Client: The target is a death domain-containing protein from Paenibacillaceae, possibly just one domain of it: MPTSCCHTVFTKEERFEYKNIWRELELRRISITEIEKGYQYLFPDDSETLRLLNEWIGMERRCCPFLTFTMIANNEDKAIRLQLTGNEEVKACLQNEIDENIKVLTTLSKETNSTC

The starting binder is an antibody Fv: VH: QVQLQQSGPRLVRPSQTLSLTCAISGDSISNRFIPWSWIRQSPSRGLEWLGRTTYSESFRDDYAVSVKSRITVNPDTSRNQFTLQLNSVTPEDTALYYCARPEASEYDSYAYFAYWGQGTLVTVSS VL: QSALTQPASVSGSPGQSITISCTGTSSDEAYFNFVSWYQQHPDKAPKVLLYEVSKRASGVSSRFSGSKSGNTASLTISGLQAEDQADYHCSSLANVRTLVFGGGTKLTVL

Backbone model:
Amino acid sequence: MPTSCCHTVFTKEERFEYKNIWRELELRRISITEIEKGYQYLFPDDSETLRLLNEWIGMERRCCPFLTFTMIANNEDKAIRLQLTGNEEVKACLQNEIDENIKVLTTLSKETNSTC
Amino acid sequence: QVQLQQSGPRLVRPSQTLSLTCAISGDSISNRFIPWSWIRQSPSRGLEWLGRTTYSESFRDDYAVSVKSRITVNPDTSRNQFTLQLNSVTPEDTALYYCARPEASEYDSYAYFAYWGQGTLVTVSS
Amino acid sequence: QSALTQPASVSGSPGQSITISCTGTSSDEAYFNFVSWYQQHPDKAPKVLLYEVSKRASGVSSRFSGSKSGNTASLTISGLQAEDQADYHCSSLANVRTLVFGGGTKLTVL
């Protein structure tokens, strides 16, 4: 049962698109918090952020089918919350992915590595 | 209970470096995703957020535009503290300096300050 | 200097309700969903009252409430008491990783 993302599902063009979307989302991310079954990312509630998140989720689901993606737009506080959740094995993988995301922009420009 | 204890010199001469320390008890500087900030207060400018350091895999720093060219916030994990360094000070940097952080809660924005140090009045004069 | 505008002073009598405003620029309205409010008595550090516009910090009286409309956030103190006499500060995100404070409001209880 795979518990890691497989970026080989992306074409070369899709890998560049993924990198750009994630970079833009990283620039917009307010905070990360640990939650019981994973992690929550907080973003400002604006239309471009929502568009980027929808595109990212669409791509990430192809790579990481074992994740549960929950996006919450709370009308009271008008923030976008993205929750990435799964079992304990998936949560451990998410922690490693978060730790690597600081470096992801440079590594996704390379054509050579796949973890699938 | 989280407590923040400040230390450092209270008089600094113009053009020198202001250096303050915030010692942490009841939590770790390496508590993931928690931003640890420096804030100052003066009669002419009120409260000013200066910068912060936040740990995930490594420490990331964010600085206010007004001081970005002169400021460094240094975490020290072995002593569980973080320092403010502000270079090339002028009398305009005379202020009451605080360290601060948010509450560590789930589902939180961390865009506020729940715990504050006691404050250190730093005077910049010759 | 101040990215957030607050009135310099406000006054009220015991038992009244008062409101302190905090107005930002219109350029990044989404960041104004992260307004926080602080009470500061003389010679003491600020104490957080509200965060994320309307959420009360632990131990804060329900007499303190917050709201926003567009780029104006409001702190309302109902049932004004003598110990409410203090300076009040707002803060907000300036962008996703930086914060700004308002100039502060001195509340006098007459």

Where does it sit?

Consultant: In the model it covers target strands carrying I30, I32, Y39 and L42, nearby loops, and a helix bearing Q95, D99 and K103. Numbering is sequential along each chain; binder residues are marked VH or VL, and unmarked ones are the target's. All structures and changes in binding here are computed, and none is confirmed by measurement.

Client: Each mutant is compared with the baseline, the best design so far. How does VH R60Y do?

Consultant: It ranks higher and becomes the baseline. In CDR-H2, arginine forms a salt bridge with E26 but lies near the positive R29. Tyrosine gives up the bridge and rests against I102 in the helix. Elsewhere, VH S56 gains a hydrogen bond to D99 and VL N33 loses touch with D77. Less repulsion and a new hydrophobic contact probably outweigh the losses.

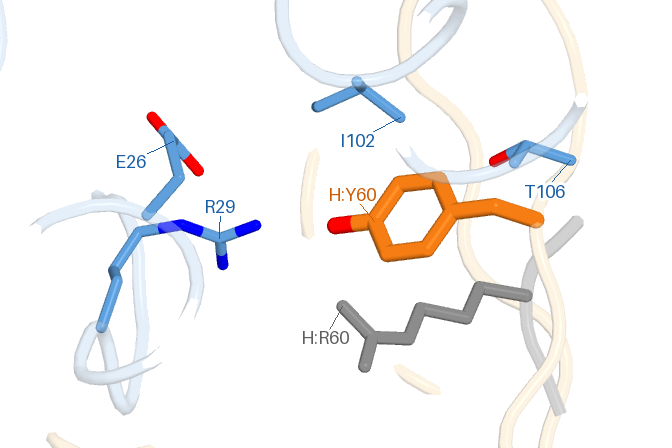
VH R60Y, with the old side chain gray, the new one orange, and target E26, R29, I102 and T106 blue. Here and below, any dashes link polar atoms that lie close in one sampled model; the discussion ignores those that don't recur across predictions.

Client: And VH Y107N?

Consultant: The modelled interface improves, so this mutation is kept too. The CDR-H3 tyrosine lies against I35 and Q40, whereas asparagine only grazes T33. However, neighbouring VH D108 gains a hydrogen bond to Q40 and a salt bridge to R81, which VL E52 gives up. Removing the ring may let that neighbour settle better.

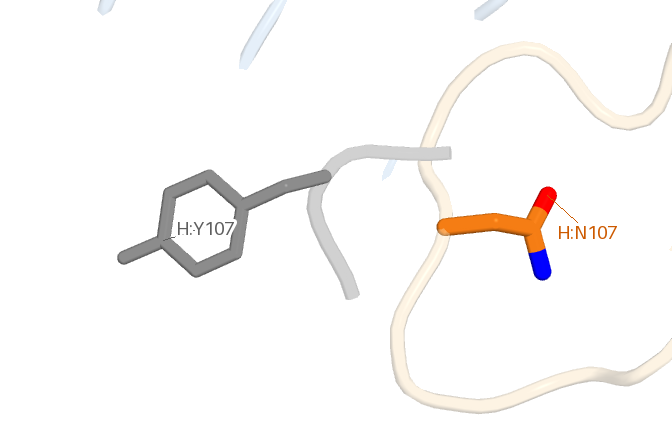
VH Y107N, with the old binder laid onto the new pose and no target residue close enough to draw.

Client: What about VL V96L?

Consultant: It ranks lower, and valine stays. In CDR-L3, valine nestles among R28, R29, I30 and P44; leucine meets L27 instead. VL R97 picks up contact with R29 and I30, but VH E57 loses its salt bridge to K103. The longer side chain seems not to fit the same space.

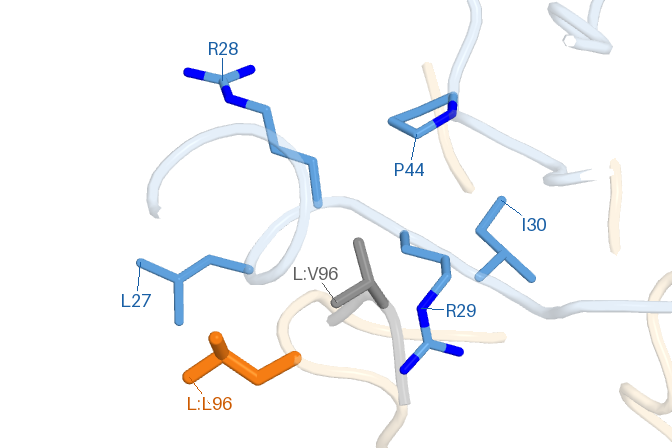
VL V96L with target L27, R28, R29, I30 and P44.

Client: What happens with VL F34P?

Consultant: It is far less likely to bind, by the model, and is dropped. This CDR-L1 phenylalanine covers a hydrophobic patch of I30, L42 and A79. The mutant cannot be placed reliably, so its contacts are unknown. Proline removes the aromatic ring and constrains the backbone, and either could do harm.

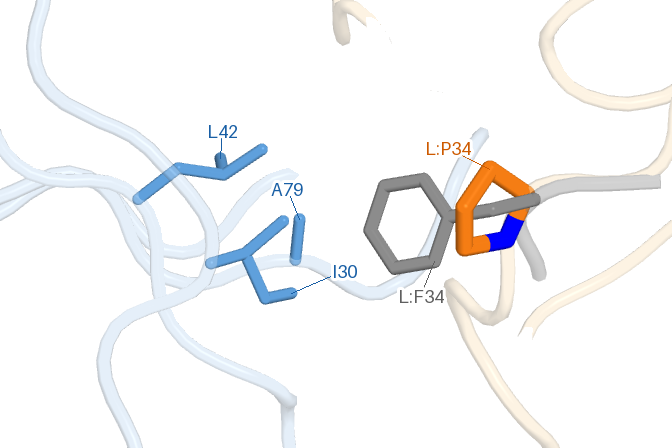
VL F34P laid onto the earlier pose, with target I30, L42 and A79.

Client: And VH S109N?

Consultant: The modelled interface deteriorates, so the baseline holds. Serine in CDR-H3 brushes I30, S31 and L42, while asparagine brushes just S31 and L42. VL E52 regains its bridge to R81, but VH Y110 comes away from T33. The larger amide may nudge the loop out of place.

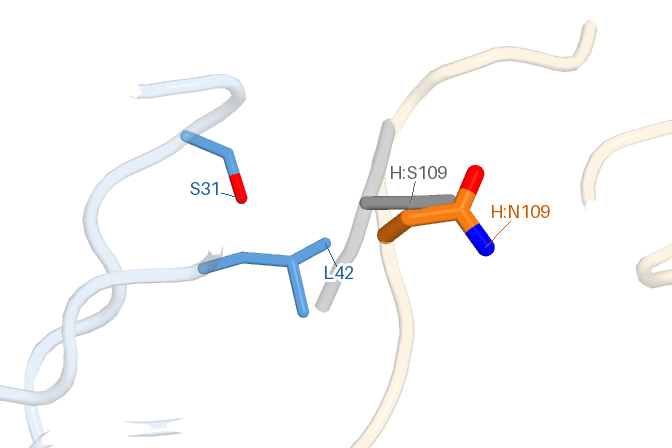
VH S109N with target S31 and L42.

Client: How does VH F33I fare?

Consultant: It ranks far lower and is set aside. The CDR-H1 ring spans I32, T33 and Y39 on the strands and I98 on the helix. With isoleucine, no trustworthy arrangement emerges. Being hydrophobic is apparently not enough here: a shorter, branched side chain lacks the ring's reach and flat face.

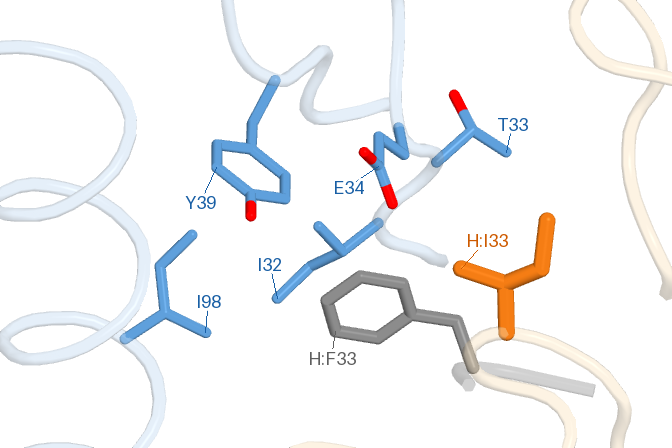
VH F33I laid onto the earlier pose, with target I32, T33, E34, Y39 and I98.

Client: What does VL V96M do?

Consultant: By the model it is less likely to bind, so valine remains. Like leucine, methionine trades R28, R29, I30 and P44 for L27, although VL Y31 gains contact with I30. Even a flexible side chain seems too long for this spot.

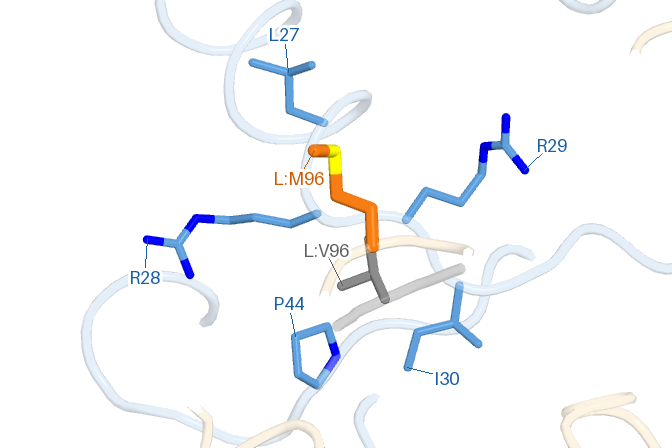
VL V96M with target L27, R28, R29, I30 and P44.

Client: And VH R32E?

Consultant: This mutant ranks far lower and is not kept. The CDR-H1 arginine hydrogen-bonds to Y39, lies along Q95 and forms a salt bridge with D99. With glutamate, the binder's placement is too uncertain to read. Reversing the charge presumably turns attraction to D99 into repulsion, while also shortening the side chain's reach.

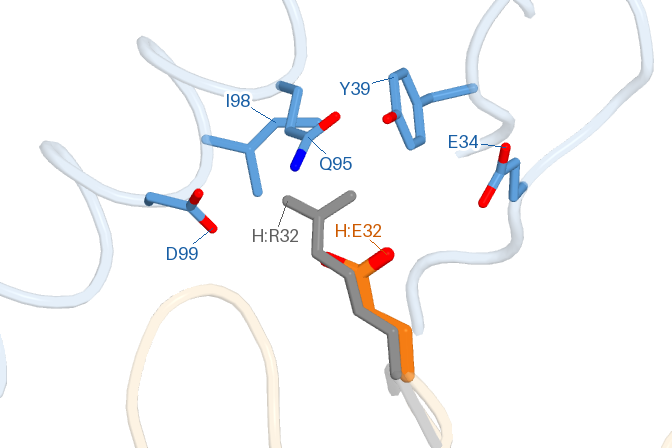
VH R32E laid onto the earlier pose, with target E34, Y39, Q95, I98 and D99.

Client: What about VH Y60R?

Consultant: The modelled interface deteriorates, and tyrosine stays. Restoring arginine loses the I102 contact and puts a positive charge back near R29, this time without the E26 bridge. That supports the reading that an uncharged ring suits this position better.

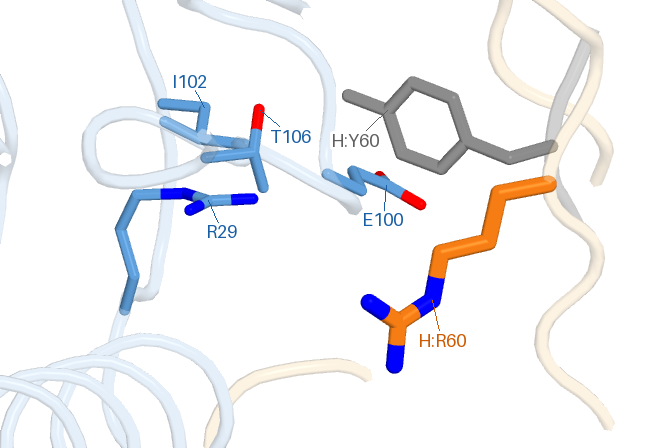
VH Y60R with target R29, E100, I102 and T106.

Client: How does VL N33D compare?

Consultant: It ranks lower, leaving the baseline unchanged. The CDR-L1 asparagine sits against the target loop at D77 and K78 and hydrogen-bonds to the K78 backbone. Aspartate still touches K78 but loses the rest. Though similar in shape, it lacks the amide's hydrogen-bond donor, and its charge may be unwelcome near D77.

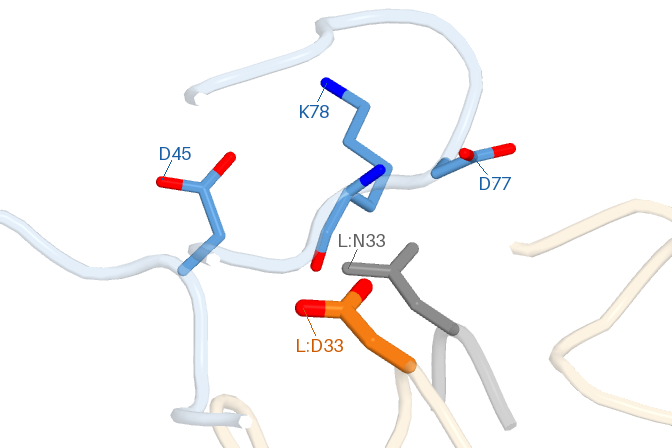
VL N33D with target D45, D77 and K78.

Client: And VL R97Q?

Consultant: The model finds it less likely to bind, so arginine is retained. Despite the like charge of R29, this CDR-L3 arginine hydrogen-bonds to the backbone of E26 and R29. Glutamine merely skims R29, and the bridge from VH E57 to K103 also goes. Those backbone bonds appear to be worth more than relief from repulsion.

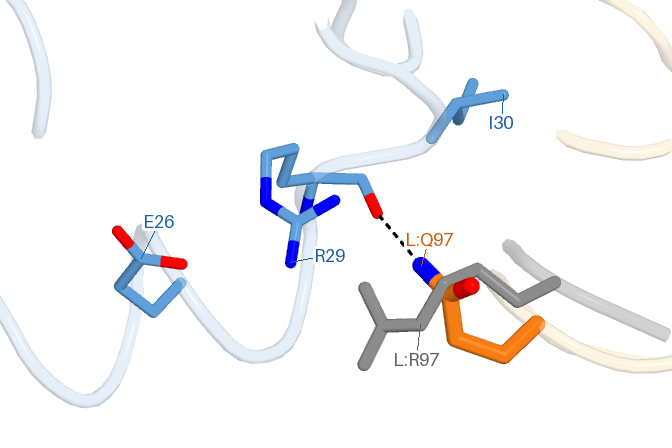
VL R97Q with target E26, R29 and I30.

Client: What happens with VL N33R?

Consultant: It ranks far lower and is discarded. The binder adopts a different pose: rather than meeting D77 and K78, the arginine lies against Q95 and D99, forming a salt bridge with the latter. It may be too bulky for the original site. A new salt bridge says little when the whole binder has moved.

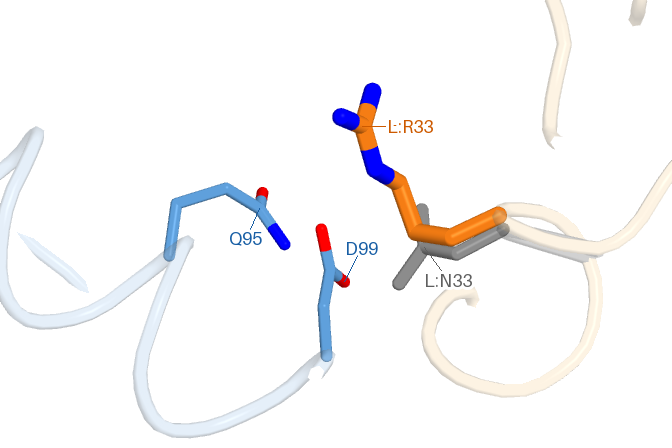
VL N33R, with the old binder laid onto the new pose and target Q95 and D99.

Client: What about VH S109T?

Consultant: The modelled interface deteriorates, so serine stays. Threonine makes firmer contact with L42, but the light touches on I30 and S31 vanish, as does the VH E57 bridge to K103. Taken with the asparagine result, this suggests there is little room for anything larger than serine.

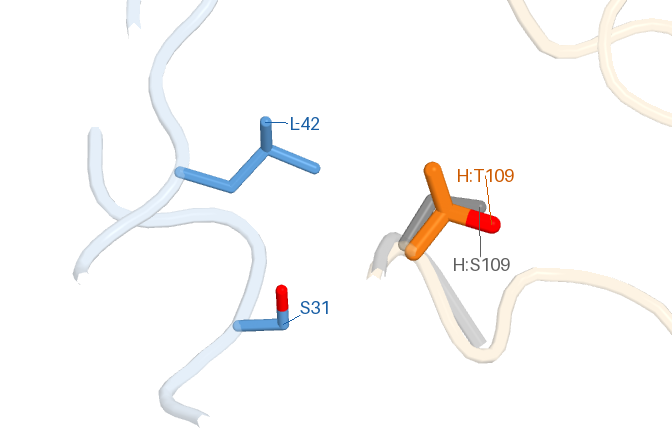
VH S109T with target S31 and L42.

Client: And VL L93M?

Consultant: It ranks lower and is not carried forward. Both side chains reach I30 from CDR-L3, so their own contacts do not explain the difference. VL R97 does lose its hydrogen bond to the R29 backbone, which may reflect a shift in the loop.

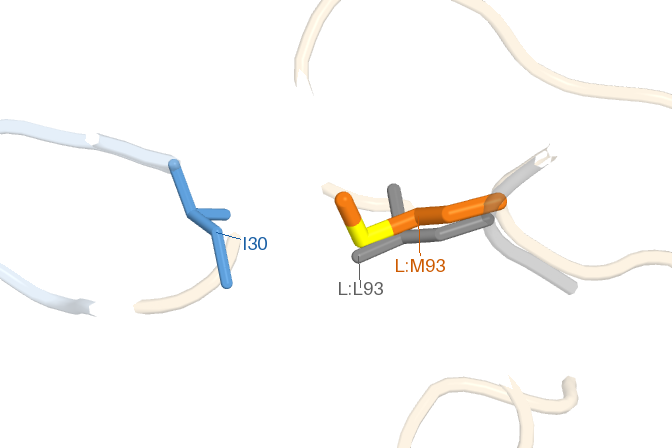
VL L93M with target I30.

Client: How does VH E57D do?

Consultant: It ranks about the same, and the baseline keeps glutamate. Either acid in CDR-H2 forms a salt bridge with K103 while lying against the like-charged D99. Aspartate adds a backbone hydrogen bond to D99, with no evident benefit. Both lengths seem tolerated.

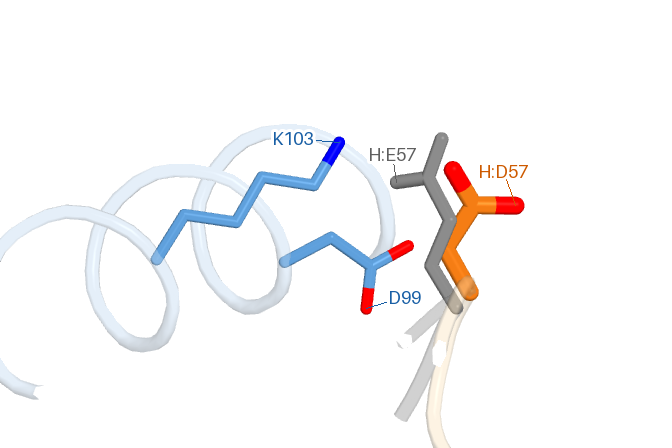
VH E57D with target D99 and K103.

Client: And VL V96A?

Consultant: It is more likely to bind, by the model, and becomes the baseline. Alanine lets go of P44 but keeps R28, R29 and I30, and VL Y31 gains contact with I30. Methionine brings that same VL Y31 contact yet ranks lower, so the likelier explanation is that a small side chain fits more easily against R28 to I30. The VH E57 bridge to K103 is lost here too, suggesting it is dispensable.

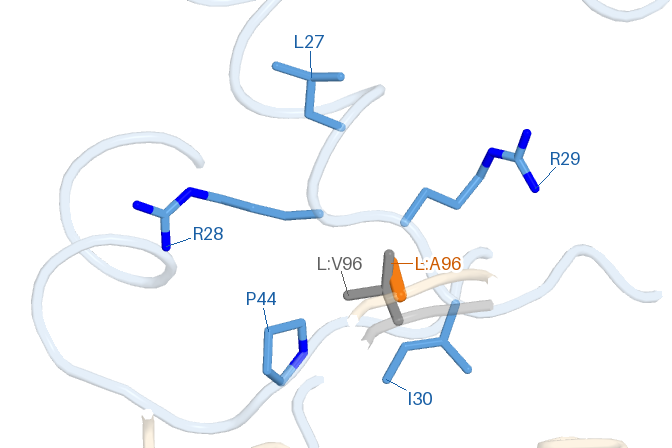
VL V96A with target L27, R28, R29, I30 and P44.

Client: Which design is best overall?

Consultant: The one combining VH R60Y, VH Y107N and VL V96A. It ranks far higher than the start, and its interface is predicted with confidence. Its sequence is: VH: QVQLQQSGPRLVRPSQTLSLTCAISGDSISNRFIPWSWIRQSPSRGLEWLGRTTYSESFYDDYAVSVKSRITVNPDTSRNQFTLQLNSVTPEDTALYYCARPEASENDSYAYFAYWGQGTLVTVSS VL: QSALTQPASVSGSPGQSITISCTGTSSDEAYFNFVSWYQQHPDKAPKVLLYEVSKRASGVSSRFSGSKSGNTASLTISGLQAEDQADYHCSSLANARTLVFGGGTKLTVL

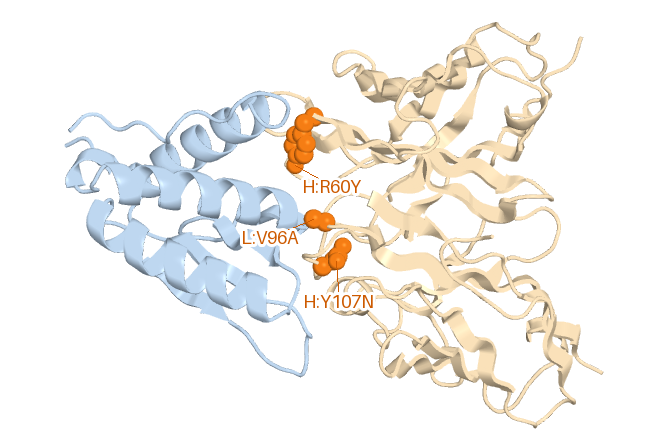
The whole final complex, with the target pale blue, the binder pale orange, and side chains that differ from the start as orange spheres.

Client: So what does this target want from a binder?

Consultant: The predictions favor aromatic rings on its hydrophobic patches, VH F33 against I32, Y39 and I98 and VL F34 against I30 and L42, along with the positive VH R32 facing D99. Around these, they favor tyrosine at VH 60 beside I102, leucine at VL 93 on I30, and side chains that hydrogen-bond to the target backbone, VL N33 and VL R97. Smaller residues do better at VL 96, VH 107 and VH 109, namely alanine, asparagine and serine, while VH 57 accepts either acid.

They argue against removing the VH F33 or VL F34 rings, reversing the charge at VH 32, putting either charge at VL 33 or arginine at VH 60, and adding bulk at VL 96 or VH 109.